Interviewer: The target is a DUF2442 domain-containing protein from Acidobacteriota, possibly just one domain of it, and the binder is a 93-residue minibinder.

Target: MGKKIKLGKFEVDEDELERQFVAATARGKKFLAEAPKAVKVRFDRETKRLVLDLENGATLIVPTENIQGLRGAADKDLAEIELLLERTTLHWEKLDVDFSVSSLMNGVFGTPKWMSELNSKASANNKPQQKKVA

Starting design: EEEEEEEELEEILEGLKKSLKKAKKTSFNPEVQRYAEEVEKELEKIEEDGNNSEAFLSVIALVLEMEGMKIKMPSDLRKDLQKLIDFIKKKRK

Computed backbone of the complex, before any changes:
Amino acid sequence: MGKKIKLGKFEVDEDELERQFVAATARGKKFLAEAPKAVKVRFDRETKRLVLDLENGATLIVPTENIQGLRGAADKDLAEIELLLERTTLHWEKLDVDFSVSSLMNGVFGTPKWMSELNSKASANNKPQQKKVA
Amino acid sequence: EEEEEEEELEEILEGLKKSLKKAKKTSFNPEVQRYAEEVEKELEKIEEDGNNSEAFLSVIALVLEMEGMKIKMPSDLRKDLQKLIDFIKKKRK
């Protein structure tokens, strides 16, 4: 039984608090170190698509009209993209929009409501890629 | 002095509860969603038993994990998490 410390009305073991502080901080840092990272990001004005090169060699391409907060934004604002937090987060300064690389890789471009509406429109509007040879 | 500290912590936890609820509705980040749900569960245990030090330690651990992950989150949630972290750091030393 270690020494007790008072935190507001709570009494906790001082050694347990220190273990939790150290262990939890370390778990968070490990998660960040292992999170998917971008190498390069750009906005393609001609196609209106976000192009995201990943550290694993893959490239993710997403129409900016599908990303919550980016729909209808000016091209110049869409083009100003920063990579933050050890290249795990995309930041659009002028739009105050942030998305994690992990979220984008998982196909999450907004709130559940946004995604539900987006998927409903995608089903109605998208055509299967047309094959030249059948 | 102890009464002021207890009131300060109560205000911090109440503020955190509100910002977590808001973040669950407004954040598109799956990590924010997951952690907000977990922290809310522990805060509910504290509401049921106001002296639940085990639940309080769990809240601290979750909040510290989130801080270490550097998760991008709504600014009011970030501020409330930092208030709790600062409170703990002050007492830790």

How does the binder sit?

Designer: Its third helix lies along a target helix, with Leu57, Leu64 and Met69 covering a stretch from target Leu17 to Phe31. Its first and fourth helices help enclose the target's strand residues Leu7 and Phe10. Salt bridges include binder Glu65 to target Arg27 and binder Arg92 to target Glu18. All structures and outcomes here come from computer prediction, with nothing measured at the bench.

Interviewer: What happens with L57F/E65H?

Designer: Computed binding goes down. In the third helix, Phe57 keeps target Val12 but trades Leu17 for the polar Glu16 and Gln20. His65 replaces the salt bridge to target Arg27 with a hydrogen bond. Either loss could matter.

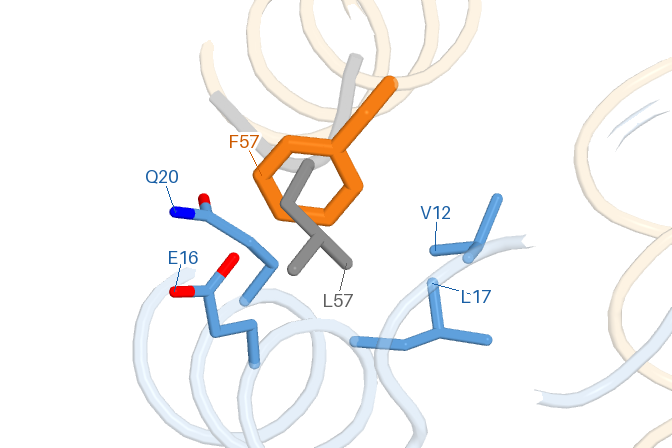
L57F beside target Val12, Glu16, Leu17 and Gln20, with the old side chain gray, the new one orange and the target blue. Dashes in these pictures mark polar contacts in a single prediction; the discussion ignores those that don't recur across predictions.

Interviewer: And L9E/P30K?

Designer: It ranks about level with the start. First-helix Glu9 still rests on target Gly8 and Phe10, adding a hydrogen bond to the Lys9 backbone. Second-helix Lys30 keeps target Ser103 and reaches Val108, for no net predicted gain.

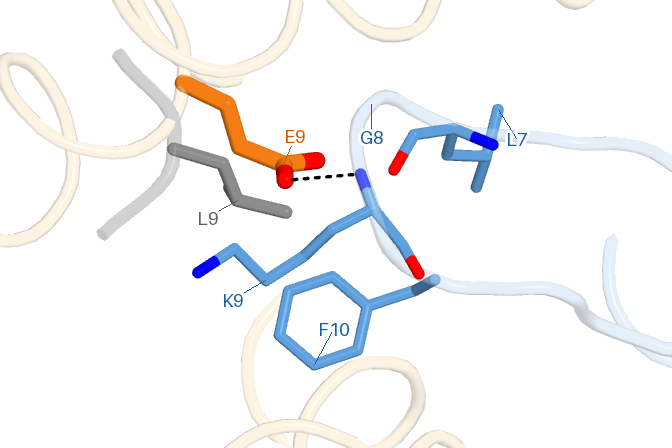
L9E with target Leu7, Gly8, Lys9 and Phe10.

Interviewer: What about E7K/F56L?

Designer: Computed binding holds steady. First-helix position 7 has no lasting target contact with either charge. In the third helix, leucine covers target Leu7 and Phe10 as phenylalanine does, so the ring seems dispensable.

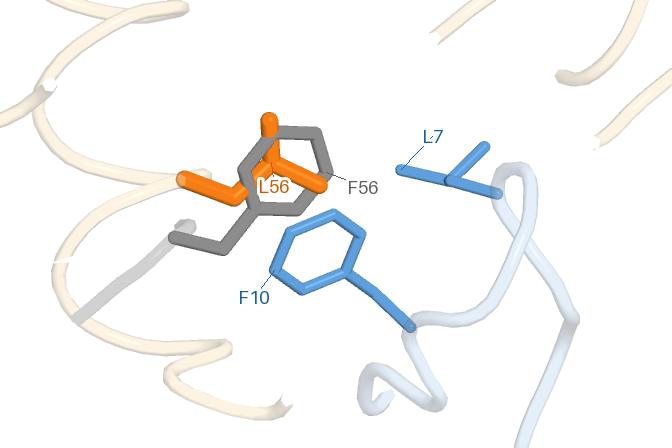
F56L with target Leu7 and Phe10.

Interviewer: E6A/N52D?

Designer: The ranking hardly moves. First-helix Ala6 gives up the salt bridge to target Lys6 and the contact with Lys9, keeping Gly8. Loop position 52 only grazes target Phe10 either way.

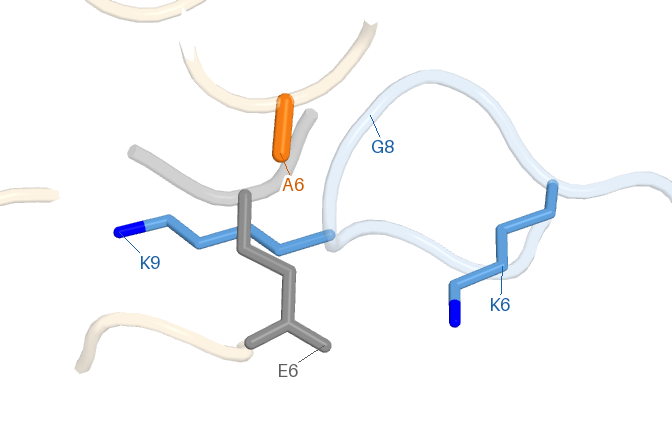
E6A with target Lys6, Gly8 and Lys9.

Interviewer: How does K25S/G50W fare?

Designer: About the same. First-helix position 25 stays off the target. Trp50, in a loop, settles against target Phe10, which glycine only brushes, but the added aromatic contact brings no predicted benefit.

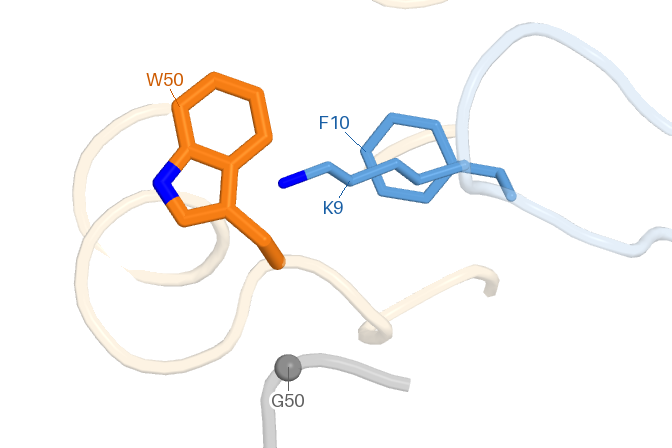
G50W with target Lys9 and Phe10.

Interviewer: And S53T/R92M?

Designer: It is predicted to leave binding much as it is. Third-helix Thr53 loses serine's hydrogen bond to the target Glu11 backbone. Near the binder's end, Met92 drops the salt bridge but lies against target Leu17, Glu18 and Phe21, perhaps compensating through nonpolar contact.

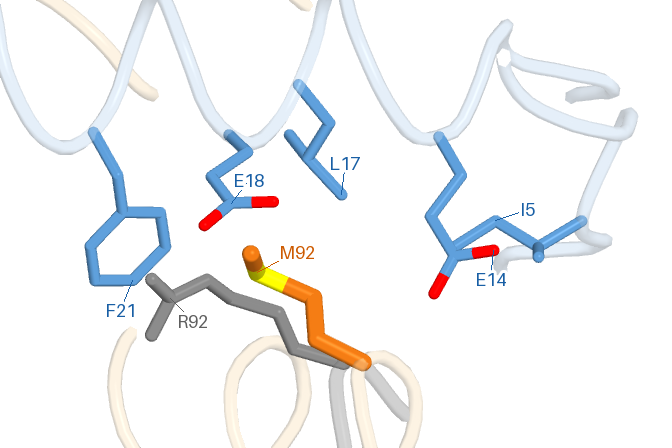
R92M with target Ile5, Glu14, Leu17, Glu18 and Phe21.

Interviewer: What does A61L/R92K do?

Designer: It ranks worse. Lys92 preserves arginine's contacts with target Glu18 and Phe21. Third-helix Leu61 presses on target Ala24, and binder Glu65 stops packing against target Arg27. Crowding between the helices is a plausible cause, though unproven.

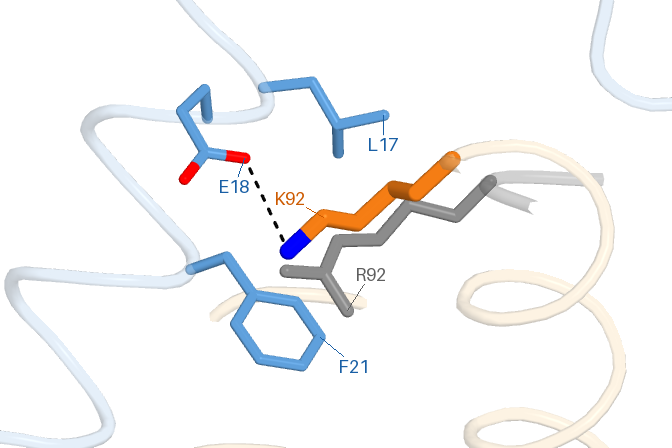
R92K with target Leu17, Glu18 and Phe21.

Interviewer: E5D/L13M?

Designer: Computed binding is essentially unchanged. The shorter Asp5 loses the hydrogen bond to the target Gly8 backbone, and Met13 loses leucine's faint touch on target Phe10. Both first-helix contacts look expendable.

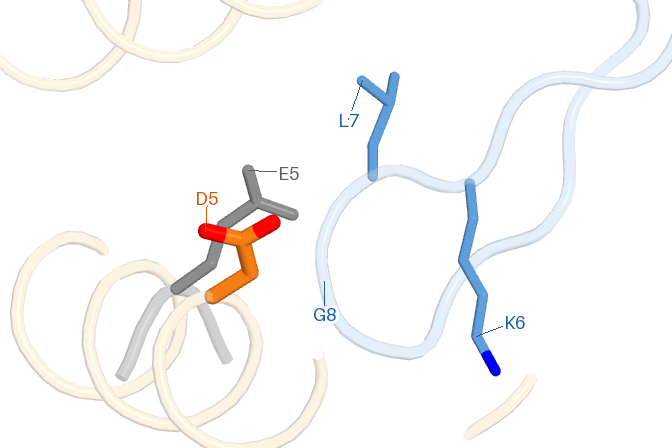
E5D with target Lys6, Leu7 and Gly8.

Interviewer: And E2A/L9G?

Designer: It ranks alongside the start. The salt bridge from position 2 to target Lys6 disappears, as does position 9's packing on target Gly8 and Phe10. Binder Phe87 and Leu13 pick up those two residues, possibly cushioning the loss.

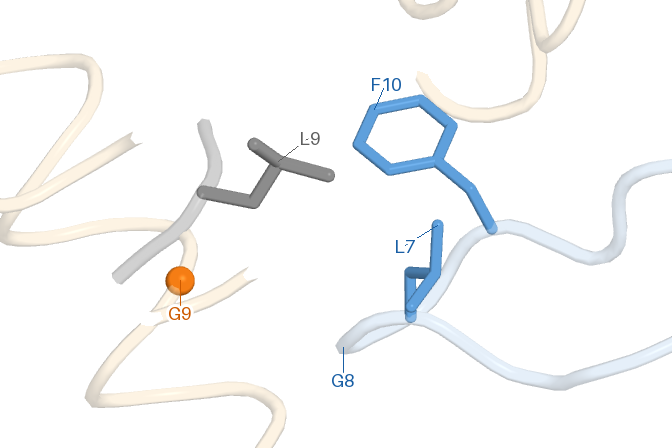
L9G with target Leu7, Gly8 and Phe10.

Interviewer: What about F28H/M69I?

Designer: The pair is predicted to impair binding. Loop residue His28 keeps target Gln68 and Phe99 and adds Gly69 and Val97. At the end of the third helix, branched Ile69 keeps target Phe31 but misses Gly28. The contacts don't settle which swap is responsible.

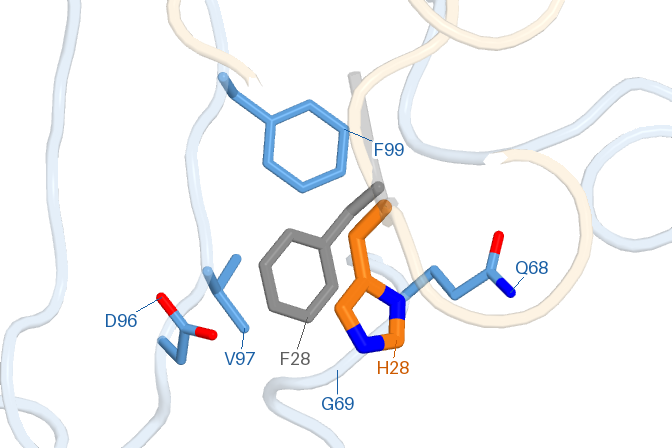
F28H with target Gln68, Gly69, Asp96, Val97 and Phe99, the old binder laid onto the new pose.

Interviewer: E31F/R92L?

Designer: Computed binding drops. The new second-helix phenylalanine meets target Phe31 and Ser100, while binder Lys70 leaves target Leu32 and binder Glu2 loses its salt bridge. Leu92 touches the same residues as the tolerated methionine, so suspicion leans toward E31F.

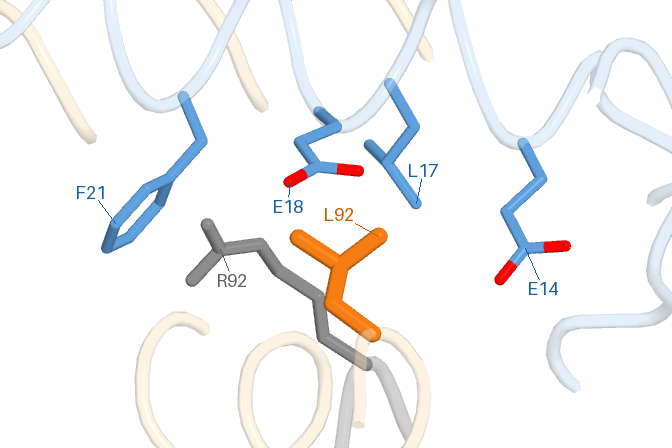
R92L with target Glu14, Leu17, Glu18 and Phe21.

Interviewer: And L64S/K72Y?

Designer: The ranking is about the same, although the pose shifts. Third-helix Ser64 exchanges packing on target Phe21 for hydrogen bonds with Gln20, Ala24 and Arg27. Loop residue Tyr72 abandons the salt bridge to target Asp98 for Phe31 and Ser100. Binder Glu65 loses its bridge too, while binder Lys22 forms one with target Asp96. Gains and losses may cancel.

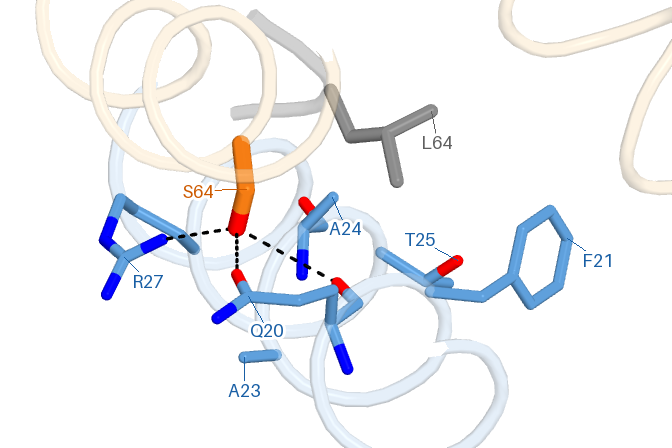
L64S with target Gln20, Phe21, Ala23, Ala24, Thr25 and Arg27.

Interviewer: How about F28P/L64K?

Designer: Computed binding goes up, making this the running best. Pro28 keeps target Phe99 and trades Gln68 for Gly110, and may stiffen its loop. Lys64 retains target Phe21 and Ala24 and extends to Thr25, since lysine's long carbon chain can pack much like a hydrophobic residue. Binder Ile60 and Ile71 also gain target Phe21 and Phe31, respectively. Neither swap can be credited alone.

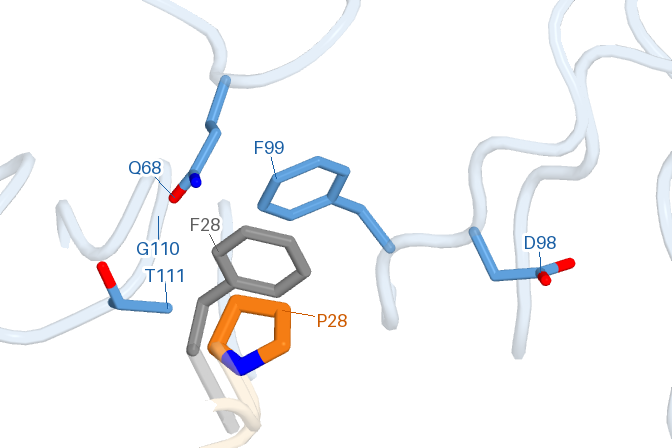
F28P with target Gln68, Asp98, Phe99, Gly110 and Thr111.

Interviewer: On that design, what does E2Q/K24A do?

Designer: It ranks worse. Neutral Gln2 cannot form a salt bridge with target Lys6, and binder Glu6 loses its own. First-helix Ala24 gives up a slight touch on target Pro112. Leaving that target lysine unpaired might hurt, though earlier variants tolerate losing either bridge.

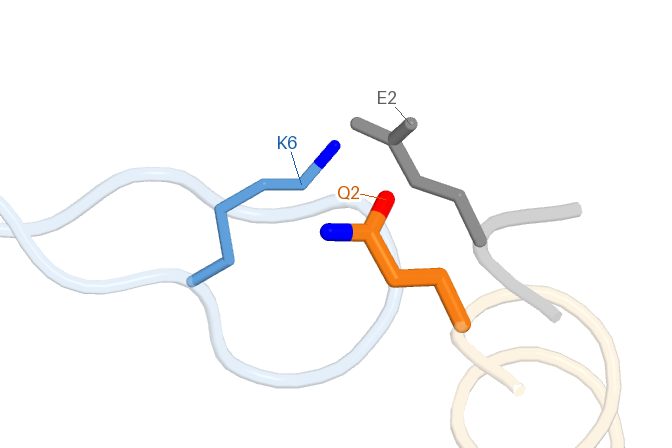
E2Q with target Lys6.

Interviewer: And Q33R/G68A?

Designer: It is predicted to improve binding and becomes the running best. Second-helix Arg33 rests on target Pro112, as glutamine does. Third-helix Ala68 packs against target Thr25 and Gly28, where glycine makes little contact, and binder Met69 regains target Gly28. A methyl group plausibly fills the gap and steadies the helix, though Arg33 may contribute.

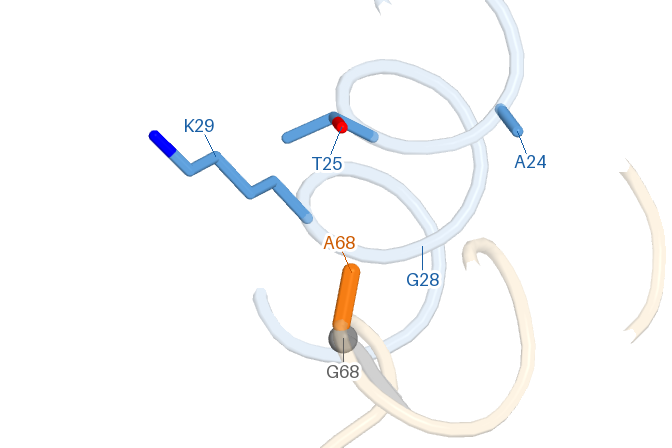
G68A with target Ala24, Thr25, Gly28 and Lys29.

Interviewer: What about F56L/I88V?

Designer: Computed binding stays level with the running best. Leu56 again covers target Leu7 and Phe10. In the fourth helix, the smaller Val88 lets go of target Leu7 but holds Leu17 and Phe21, which appears sufficient.

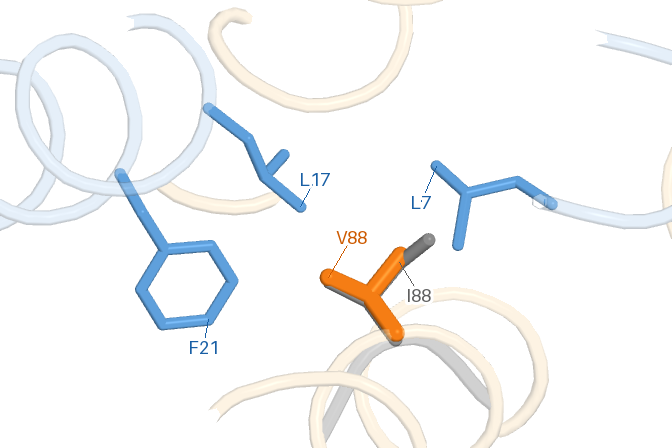
I88V with target Leu7, Leu17 and Phe21.

Interviewer: E31Y/M69K?

Designer: It ranks far worse. Binder Tyr31 keeps target Phe31 and adds a hydrogen bond to Ser102. Lys69 still touches target Gly28 and Phe31, but brings charge to a nonpolar patch. Binder Ile71, Lys64 and Ile88 lose target Phe31, Thr25 and Leu17, respectively, suggesting a wider loosening.

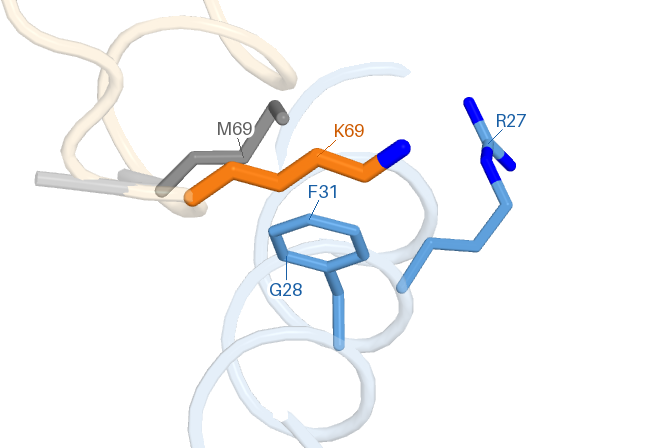
M69K with target Arg27, Gly28 and Phe31.

Interviewer: And M69K/I88V?

Designer: Computed binding falls. Lys69 keeps methionine's partners, yet binder Glu31 and Ile71 both leave target Phe31. Val88 again loses target Leu7, which is tolerated alongside F56L, so lysine is the likely culprit. The steeper fall with E31Y suggests that tyrosine adds its own cost.

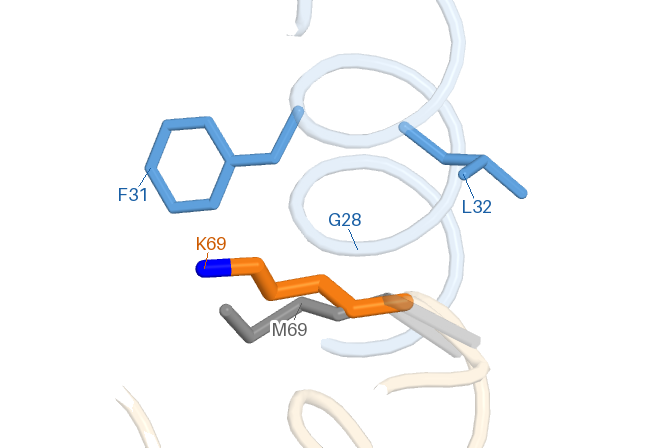
M69K with target Gly28, Phe31 and Leu32.

Interviewer: What about E5Q/K91R?

Designer: It ranks much like the running best. Gln5 keeps the hydrogen bond to the target Gly8 backbone, which needs no charge, and fourth-helix Arg91 lies on target Leu7 as lysine does.

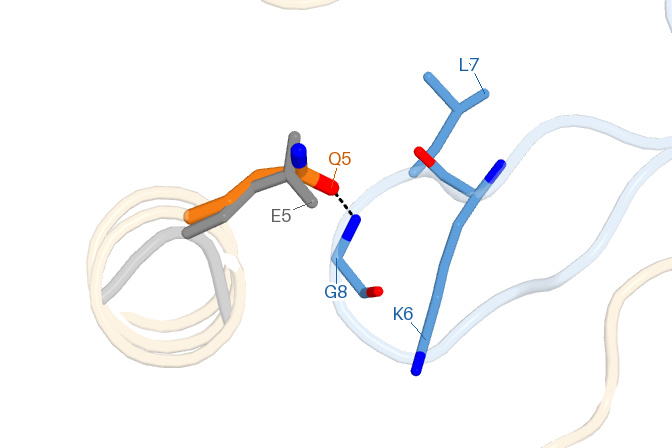
E5Q with target Lys6, Leu7 and Gly8.

Interviewer: Which design comes out best overall?

Designer: The one carrying F28P/Q33R/L64K/G68A. It ranks far better than the start, and its interface is predicted with confidence.

Final design: EEEEEEEELEEILEGLKKSLKKAKKTSPNPEVRRYAEEVEKELEKIEEDGNNSEAFLSVIALVKEMEAMKIKMPSDLRKDLQKLIDFIKKKRK

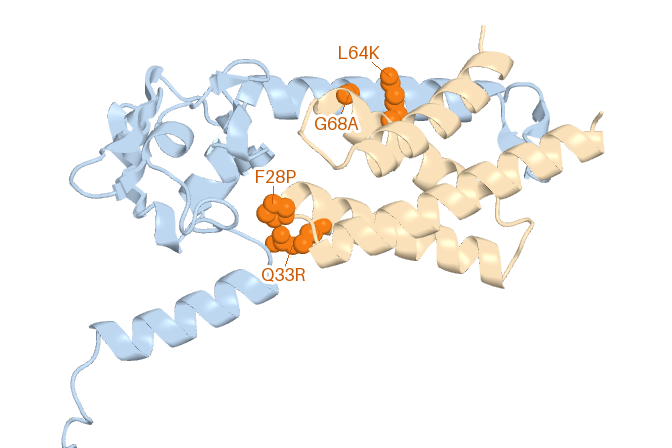
The final complex, with the target pale blue, the binder pale orange and side chains that differ from the start as orange spheres.

Interviewer: So what does this target want from a binder?

Designer: The predictions favor close, largely nonpolar packing along the target helix from Leu17 to Phe31. On the binder, that means aliphatic residues at 57, 60, 71 and 88, a long side chain such as lysine at 64, alanine at 61 and 68, and methionine at 69. Proline at 28 and arginine at 33 suit the patch around target Phe99 and Pro112, though each is seen only with a partner swap. Target Leu7 and Phe10 accept either phenylalanine or leucine at binder position 56.

The best design also keeps salt bridges from binder Glu2, Glu65, Lys72 and Arg92 to target Lys6, Arg27, Asp98 and Glu18, although none looks indispensable alone. The clearest thing to avoid is lysine at binder position 69. More tentatively, the predictions disfavor aromatics at 31 and 57, extra bulk at 61, and leaving target Lys6 without an acidic partner.